# Reading a Binder Interface: Phage Regulatory CII Family Protein

The target is a phage regulatory CII family protein from Pseudomonas syringae group genomosp. 2; the sequence shown may be one domain of it. Everything here, structures and outcomes alike, is computed by a predictive model, and no assay has measured any of it.

Target sequence: MAEEFGCDVVARQRPAPKPLLAALAHLAAESGDVKRLIYDATLDNHISQHEKAQGEKAIQEAIDSLQVLRESLRAA

The site is mostly helical. Leucines, isoleucines and alanines give it a greasy surface, Tyr39 adds an aromatic ring, and Lys35, Lys52, Glu56 and Arg70 bring charge. The binder is a small protein of three helices, and all three face the target.

Starting binder sequence: SSSESEEEIREKFEKRNRELVSVFRELAEKISGLDPELAKKLEKLAEGIEKEVIGPVSALADRDSDVIGLLAKVLKEIDKLEEAVKKLS

Structure prediction before any mutation:
Amino acid sequence: MAEEFGCDVVARQRPAPKPLLAALAHLAAESGDVKRLIYDATLDNHISQHEKAQGEKAIQEAIDSLQVLRESLRAA
Amino acid sequence: SSSESEEEIREKFEKRNRELVSVFRELAEKISGLDPELAKKLEKLAEGIEKEVIGPVSALADRDSDVIGLLAKVLKEIDKLEEAVKKLS
Repeated sequence: MAEEFGCDVVARQRPAPKPLLAALAHLAAESGDVKRLIYDATLDNHISQHEKAQGEKAIQEAIDSLQVLRESLRAA
Repeated sequence: SSSESEEEIREKFEKRNRELVSVFRELAEKISGLDPELAKKLEKLAEGIEKEVIGPVSALADRDSDVIGLLAKVLKEIDKLEEAVKKLS
């Protein structure tokens, strides 16, 4: 009875696993976006506030995708 | 039956991800003087790919041939991205 409270794991700390293809494809896509955004931001030796916000969001989404992949590998 | 063996696909996956890690570390170094916090996050991503993706995915592929097919699909996505960047240059 009391053990049922421990089954509701909040995904913010450990995201739910995904099918491995989906996790790998998503990481690849997010990594490509990071590469493109950061490279473009370095071209004029200056990072605008908009580019900084875009870069931070892209990197965080890629890091989140990596955490999903890590959990998906554990579940496999 | 395919044009690439399972071992070749696994090695290509490892190589492409090591190259990506190298690119991310280069970019982190370039932006470190402009935005050190952004550079730190990019280095964290590079380290995660290096330590938590390359080895563990390769070990899984050794035990499950279905994973090889998934790696081949991921490599095609990486190739599409590289081709699109090349056309912009």

Each candidate is compared with the parent, the best design so far. A candidate predicted to bind better becomes the next parent.

## 1. Glu52 to Tyr, Pro56 to Ala, Leu71 to Tyr

Q: In the parent, binder Glu52 (helix 2) grazes target Arg70 and Leu73, Pro56 grazes Leu73, and Leu71 (helix 3) grazes Leu24. Is binding to the target enhanced by the variant carrying all three replacements?

A: No, predicted binding is diminished, and the parent stays. The model finds no reliable pose, so there are no new contacts to read. Losing a negative charge near Arg70 may contribute, but the three replacements can't be separated.

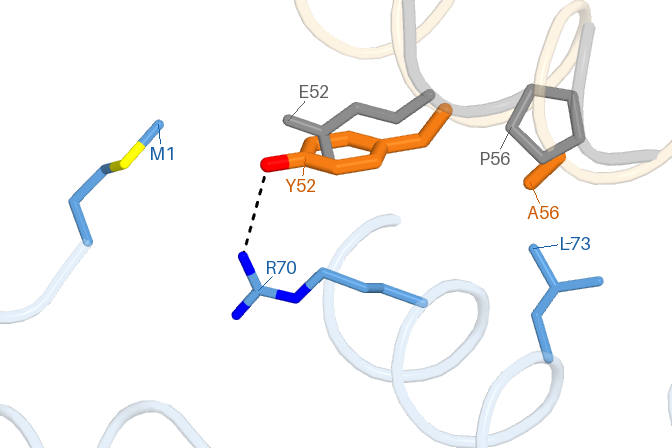
Close-up of Glu52 to Tyr and Pro56 to Ala near target Arg70 and Leu73, with the old side chain gray, the new one orange and the target's residues blue. In every panel, a dashed line is a polar contact in that particular model; the description keeps to bonds found in a majority of the models.

## 2. Leu42 to Tyr, Leu60 to Ile, Leu70 to Val

Q: Leu42 (helix 2) sits against target Ile38 and Ile59, Leu60 covers Ala76, and Leu70 (helix 3) rests on Leu20. I am working through a panel of designs: do these replacements make the binder stick better to the target?

A: No, they make predicted binding much worse, and the parent stays. Again the pose is unreliable. Tyr42 is the largest change in shape and polarity, so it may be too bulky between two isoleucines, though nothing here isolates it.

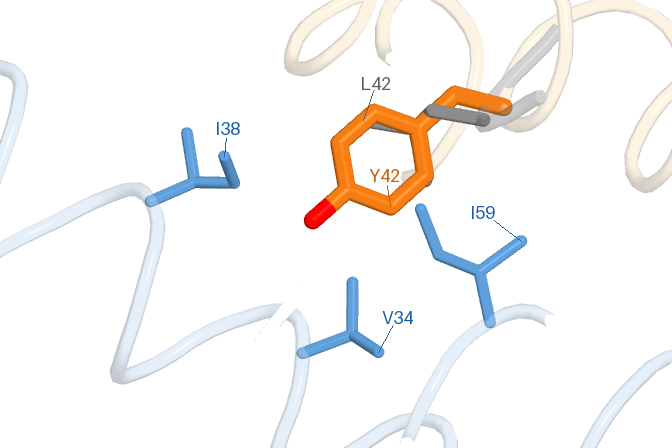
Close-up of Leu42 to Tyr beside target Val34, Ile38 and Ile59.

## 3. Leu20 to Asn

Q: Leu20, on helix 1, only brushes target Ser31 and Lys35. Could you kindly advise me whether replacing it with asparagine weakens or strengthens the binder's grip on the target?

A: Strengthens it, by a large predicted margin, and this candidate becomes the parent. Asn20 now hydrogen-bonds to Lys35. Elsewhere, binder Glu37 gains a salt bridge with Lys52, and Lys41 a hydrogen bond to Gln60. A polar side chain probably suits the neighborhood of a lysine better than a greasy one with little to cover.

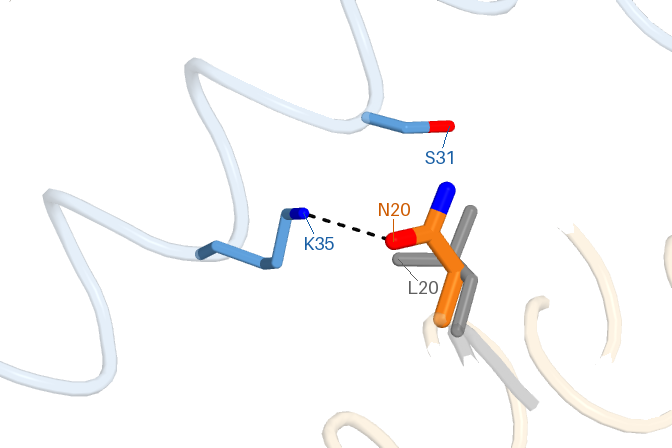
Close-up of Leu20 to Asn with target Ser31 and Lys35.

## 4. Phe24 to Asp, Leu27 to Val, Gly48 to Leu

Q: On helix 1, Phe24 covers target Ser31, Val34 and Lys35, while Leu27 lies on Ile38 and Tyr39. On helix 2, Gly48 just reaches Leu66. Would you kindly tell me whether this triple variant is a gain or a loss for binding?

A: Seemingly a loss, and a large one by prediction; the parent stays. No trustworthy pose emerges. Asp24 swaps a broad aromatic surface for a small charged group, a likely cost beside Val34, but the blame can't be divided among the three.

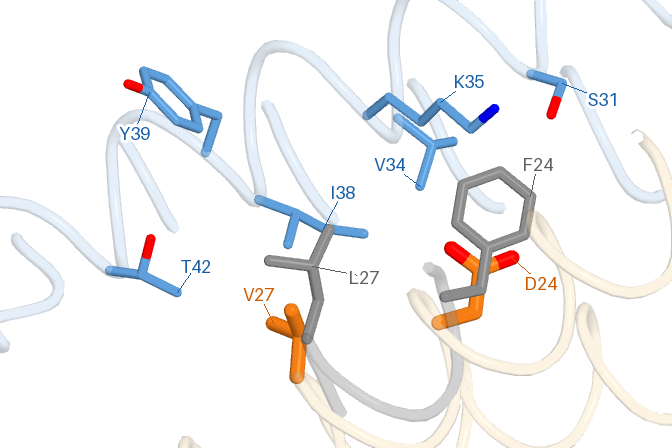
Close-up of Phe24 to Asp and Leu27 to Val near target Val34, Lys35, Ile38 and Tyr39.

## 5. Ser89 to Gln

Q: Ser89 is the binder's last residue, in a loop, with no lasting contact to the target. Would replacing it with glutamine be considered an affinity-maturing change?

A: No, predicted affinity stays flat, and the parent is kept. Gln89 finds no lasting contact either, which fits the lack of effect.

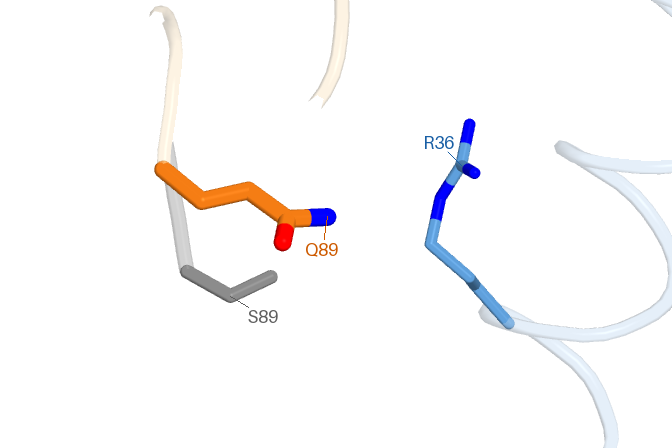
Close-up of Ser89 to Gln with target Arg36.

## 6. Leu27 to Ile

Q: Leu27 of helix 1 lies against target Ile38 and Tyr39. Would isoleucine here help or hurt the interaction with the target?

A: Hurt, and badly, according to the prediction; the parent stays. Ile27 still meets Ile38 but no longer Tyr39, and nearby Leu38 and Lys41 lose contacts too. The two side chains are equally greasy, so the difference is probably one of shape: isoleucine branches closer to the backbone and seems to fill this spot less well.

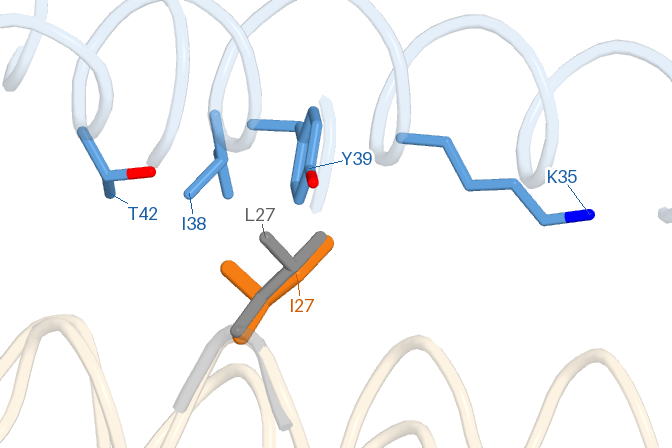
Close-up of Leu27 to Ile among target Lys35, Ile38, Tyr39 and Thr42.

## 7. Leu34 to Ala

Q: Leu34, near the end of helix 1, covers target Asn45 and Ile47. Is binding to the target enhanced by the alanine variant?

A: No, it is predicted to be diminished, and the parent remains. Ala34 keeps Ile47 but gives up Asn45, and the salt bridge from Glu37 to Lys52 disappears as well. The likely reason is size: alanine is too short to cover what leucine covered.

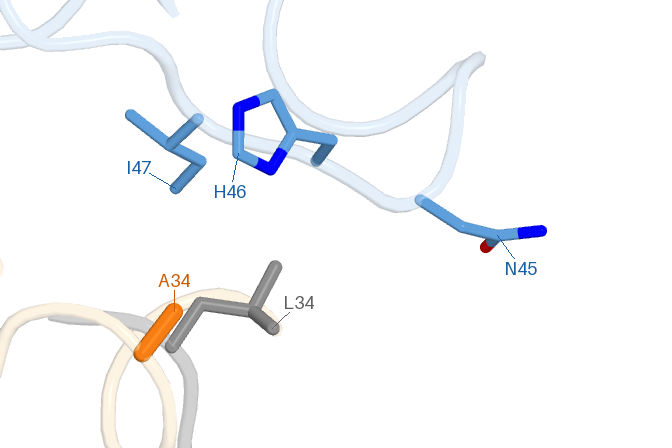
Close-up of Leu34 to Ala with target Asn45, His46 and Ile47.

## 8. Leu27 to Lys

Q: Back at Leu27, on target Ile38 and Tyr39, the replacement is now lysine. Does it make the binder stick better to the target?

A: No, predicted binding becomes much worse, and the parent stays. Lys27 still touches both Ile38 and Tyr39, so contact alone is not enough. It puts a positive charge on a greasy patch with the target's own Lys35 nearby, a plausible penalty. Glu37's salt bridge with Lys52 is also lost.

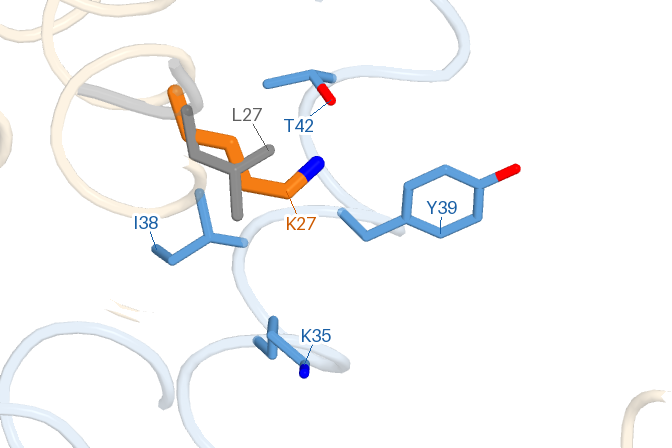
Close-up of Leu27 to Lys near target Lys35, Ile38 and Tyr39.

## 9. Val53 to Ala, Leu70 to Val, Leu81 to Ile

Q: Val53 (helix 2) sits on target Leu69, while on helix 3 Leu70 rests on Leu20 and Leu81 on Ala29. Do these three replacements weaken or strengthen the binder's grip?

A: They strengthen it, with a large predicted gain, and this candidate becomes the parent. Ala53 now makes only light contact with Leu27, Leu66 and Leu69 of the target. Val70 reaches Leu21 as well as Leu20, and Ile81 reaches Ala28 as well as Ala29. All three stay greasy, and the helix 3 pair may simply fit better, but the share of each is unknown.

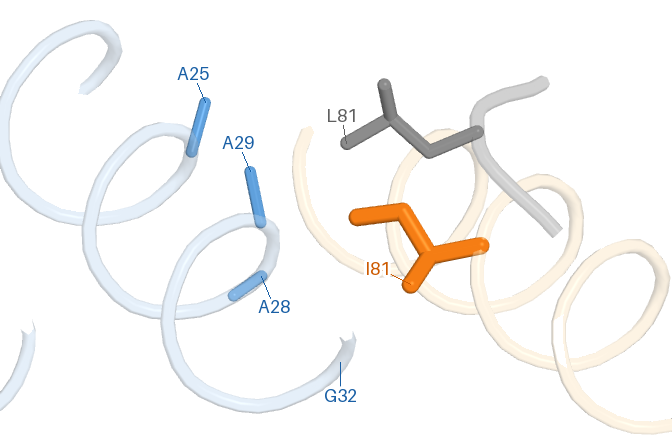
Close-up of Leu81 to Ile against target Ala25, Ala28, Ala29 and Gly32.

## 10. Val23 to Glu, Lys41 to Arg, Ser89 to Gln

Q: Val23 (helix 1) lies on target Lys35. Lys41 (helix 2) touches Ile59, Gln60 and Ile63 and hydrogen-bonds to Gln60. Ser89 now leans on Tyr39. Is this variant a gain or a loss for binding?

A: Seemingly a gain, a plain one by prediction, and it becomes the parent. Glu23 forms a salt bridge with Lys35 and a hydrogen bond to Tyr39, Arg41 keeps its hydrogen bond to Gln60, and Gln89 hydrogen-bonds to Tyr39. Pairing a negative charge with Lys35 is the most natural explanation, though the replacements came together.

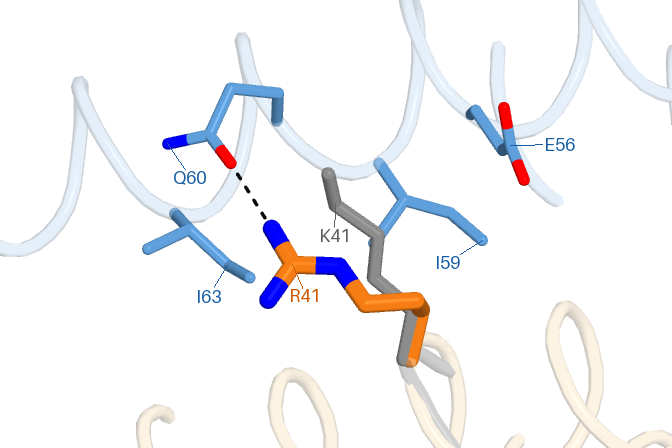
Close-up of Lys41 to Arg with target Glu56, Ile59, Gln60 and Ile63.

## 11. Leu27 to Ile, Arg41 to Leu, Leu42 to Ile

Q: Leu27 covers target Ile38 and Tyr39, Arg41 touches Ile59 and hydrogen-bonds to Gln60, and Leu42 sits on Ile59. Would this trio be considered affinity-maturing?

A: No, predicted affinity stays flat, and the parent is kept. Ile27 again loses Tyr39, and Leu41 gives up the hydrogen bond but meets Glu56 and Ile59. Ile42 touches both Ile38 and Ile59, and binder Glu82 gains a salt bridge with Lys35. These gains may offset the losses, which would explain why Ile27 looks less harmful here than it did alone.

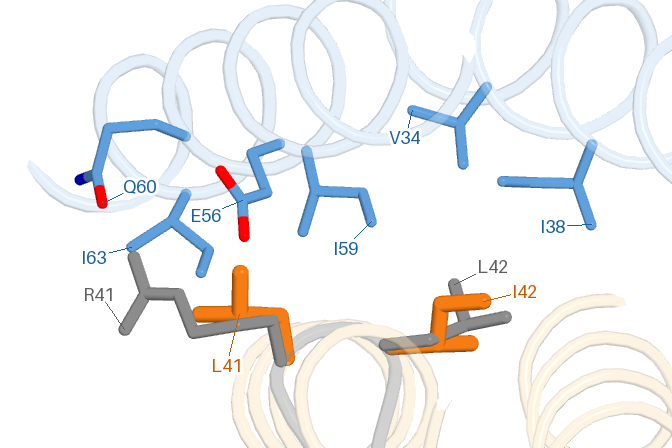
Close-up of Arg41 to Leu and Leu42 to Ile near target Ile38, Glu56, Ile59 and Gln60.

## 12. Glu23 to Asp, Phe24 to Trp, Lys44 to Val

Q: Glu23 bridges to target Lys35 and hydrogen-bonds to Tyr39, Phe24 covers Ser31, Val34 and Lys35, and Lys44 (helix 2) lies on Ile63. Would these replacements help or hurt the interaction?

A: Hurt, with a large predicted drop; the parent stays. Asp23 keeps the salt bridge but not the hydrogen bond, perhaps because it is shorter. Trp24 holds the same contacts as Phe24, and Val44 only skims Ile63. These modest changes don't fully account for so large a fall.

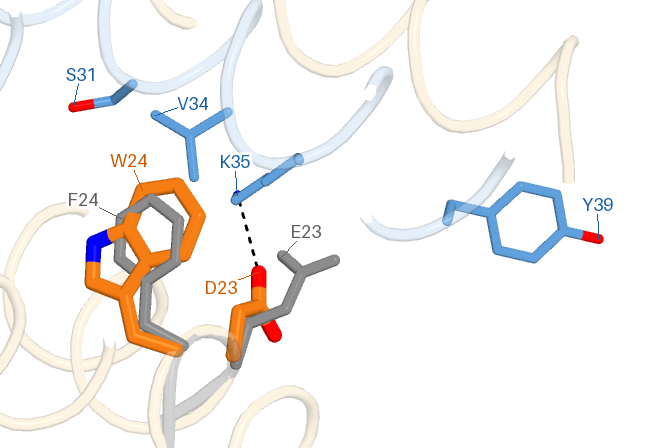
Close-up of Phe24 to Trp and Glu23 to Asp with target Ser31, Val34, Lys35 and Tyr39.

## 13. Leu42 to Gln

Q: Leu42, on helix 2, rests on target Ile59. Is binding to the target enhanced by the glutamine variant?

A: No, it is strongly diminished by prediction, and the parent stays. Gln42 touches Ile38 instead of Ile59, and Glu23 loses its hydrogen bond to Tyr39. A polar side chain is probably a poor partner for these isoleucines.

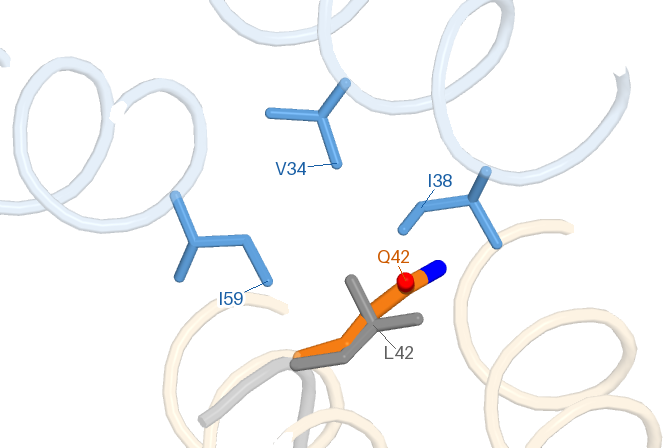
Close-up of Leu42 to Gln beside target Val34, Ile38 and Ile59.

## 14. Glu37 to Tyr, Ile49 to Val, Glu82 to Arg

Q: Glu37 (helix 2) bridges to target Lys52 but sits near the like-charged Glu56. Ile49 lies on Leu66, and Glu82 (helix 3) has no lasting contact. Do these replacements make the binder stick better?

A: No, predicted binding stays roughly where it was, and so does the parent. Tyr37 rests on Glu56, Val49 keeps Leu66, and Arg82 comes near Lys35, also positive. Losing the salt bridge may be balanced by removing the repulsion from Glu56.

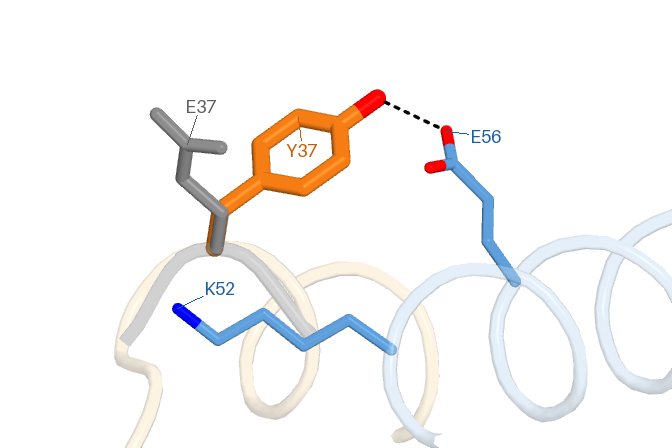
Close-up of Glu37 to Tyr with target Lys52 and Glu56.

## 15. Glu23 to Asp, Leu34 to Glu, Val85 to Arg

Q: Glu23 pairs with target Lys35 and Tyr39, Leu34 covers Asn45 and Ile47, and Val85 (helix 3) lies on Lys35 and Tyr39. Do these replacements weaken or strengthen the grip?

A: They weaken it severely, by prediction, and the parent stays. The model offers no dependable pose. Glu34 puts a charge where a greasy side chain covered Ile47, a likely problem, but the three effects can't be told apart.

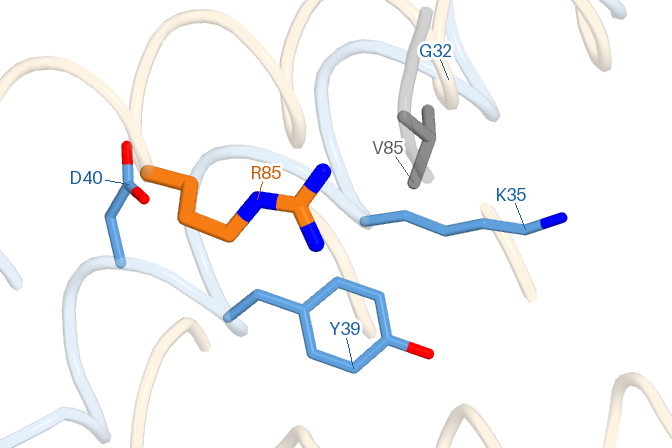
Close-up of Val85 to Arg, laid onto the earlier design's pose, near target Lys35 and Tyr39.

## 16. Lys30 to Ser

Q: Lys30, on helix 1, scarcely reaches target Thr42. Is the serine variant a gain or a loss for binding?

A: Seemingly neither; the prediction is a wash, and the parent stays. Ser30 has no lasting contact with the target. The lysine contributed little, so there was probably little to lose.

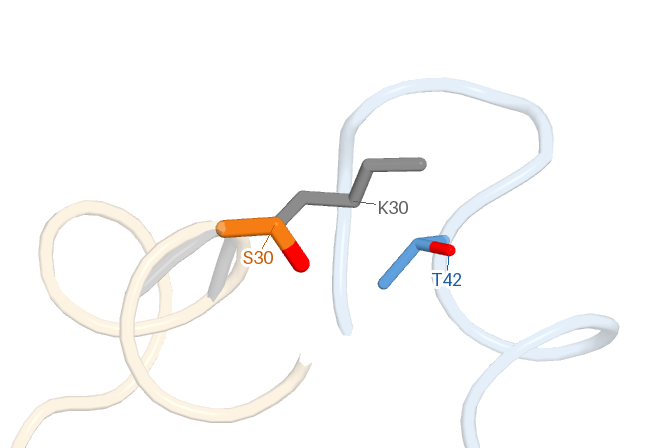
Close-up of Lys30 to Ser with target Thr42.

## 17. Phe13 to Thr, Phe24 to Leu, Leu60 to His

Q: Phe13 (helix 1) lightly touches target Leu24, Phe24 covers Ser31, Val34 and Lys35, and Leu60 (helix 2) sits on Ala76. Would this trio be considered affinity-maturing?

A: No, it sharply erodes predicted affinity, and the parent stays. No pose can be trusted. Each replacement removes greasy or aromatic surface, which probably matters, but their shares are unknown.

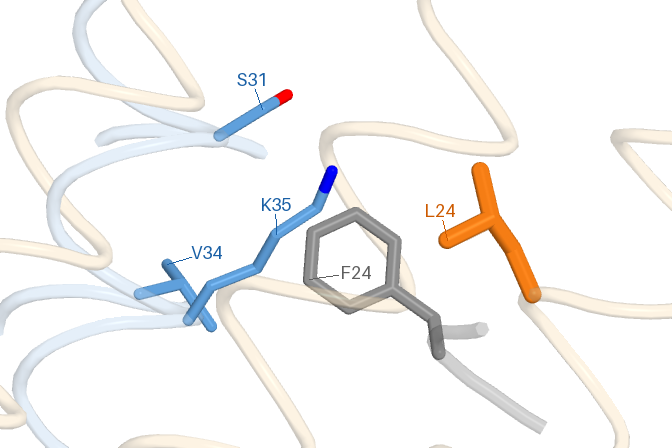
Close-up of Phe24 to Leu, laid onto the earlier design's pose, with target Ser31, Val34 and Lys35.

## The best design

The best design is the candidate from section 10. It differs from the start by Asn20, Glu23, Arg41, Ala53, Val70, Ile81 and Gln89, and is predicted to bind far better.

Best binder sequence: SSSESEEEIREKFEKRNRENVSEFRELAEKISGLDPELAKRLEKLAEGIEKEAIGPVSALADRDSDVIGVLAKVLKEIDKIEEAVKKLQ

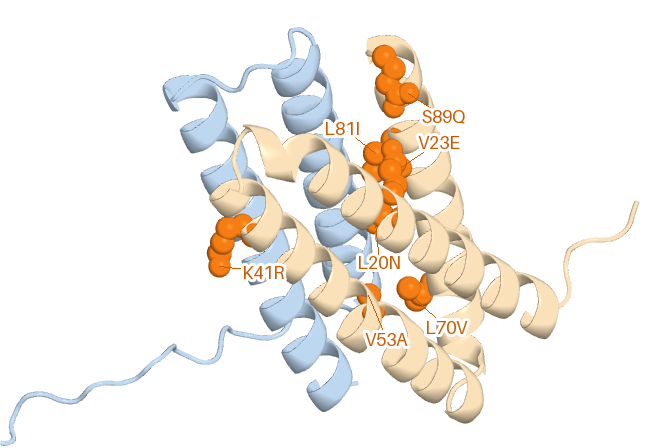
The whole final complex, with the target pale blue, the binder pale orange and the side chains that differ from the start shown as orange spheres.

## What this target wants from a binder

The predictions favor a greasy core with polar partners at its charged edge. Leucine at 27 is the clearest need: lysine or isoleucine alone costs a lot, although isoleucine is tolerated in one combination. Leucine at 42 also matters. Glutamine alone is costly, while isoleucine passes within that same combination. Position 34 wants leucine's length, since alanine alone is worse.

Phenylalanine at 24 and leucine at 60 look worth keeping, but their replacements were tried only in groups, so that advice is tentative.

Around target Lys35, polarity pays. Asparagine at 20 helps on its own, and glutamate at 23 belongs to a group that helps. On helix 3, valine at 70 and isoleucine at 81 arrived in a favorable group with alanine at 53, so their separate value is open.

Positions 30 and 89 tolerated single replacements with little predicted effect. What to avoid is polar or charged side chains against Ile38 and Ile59, and shortened ones over Asn45 and Ile47. Touching the target is not enough: the side chain must also suit what it touches.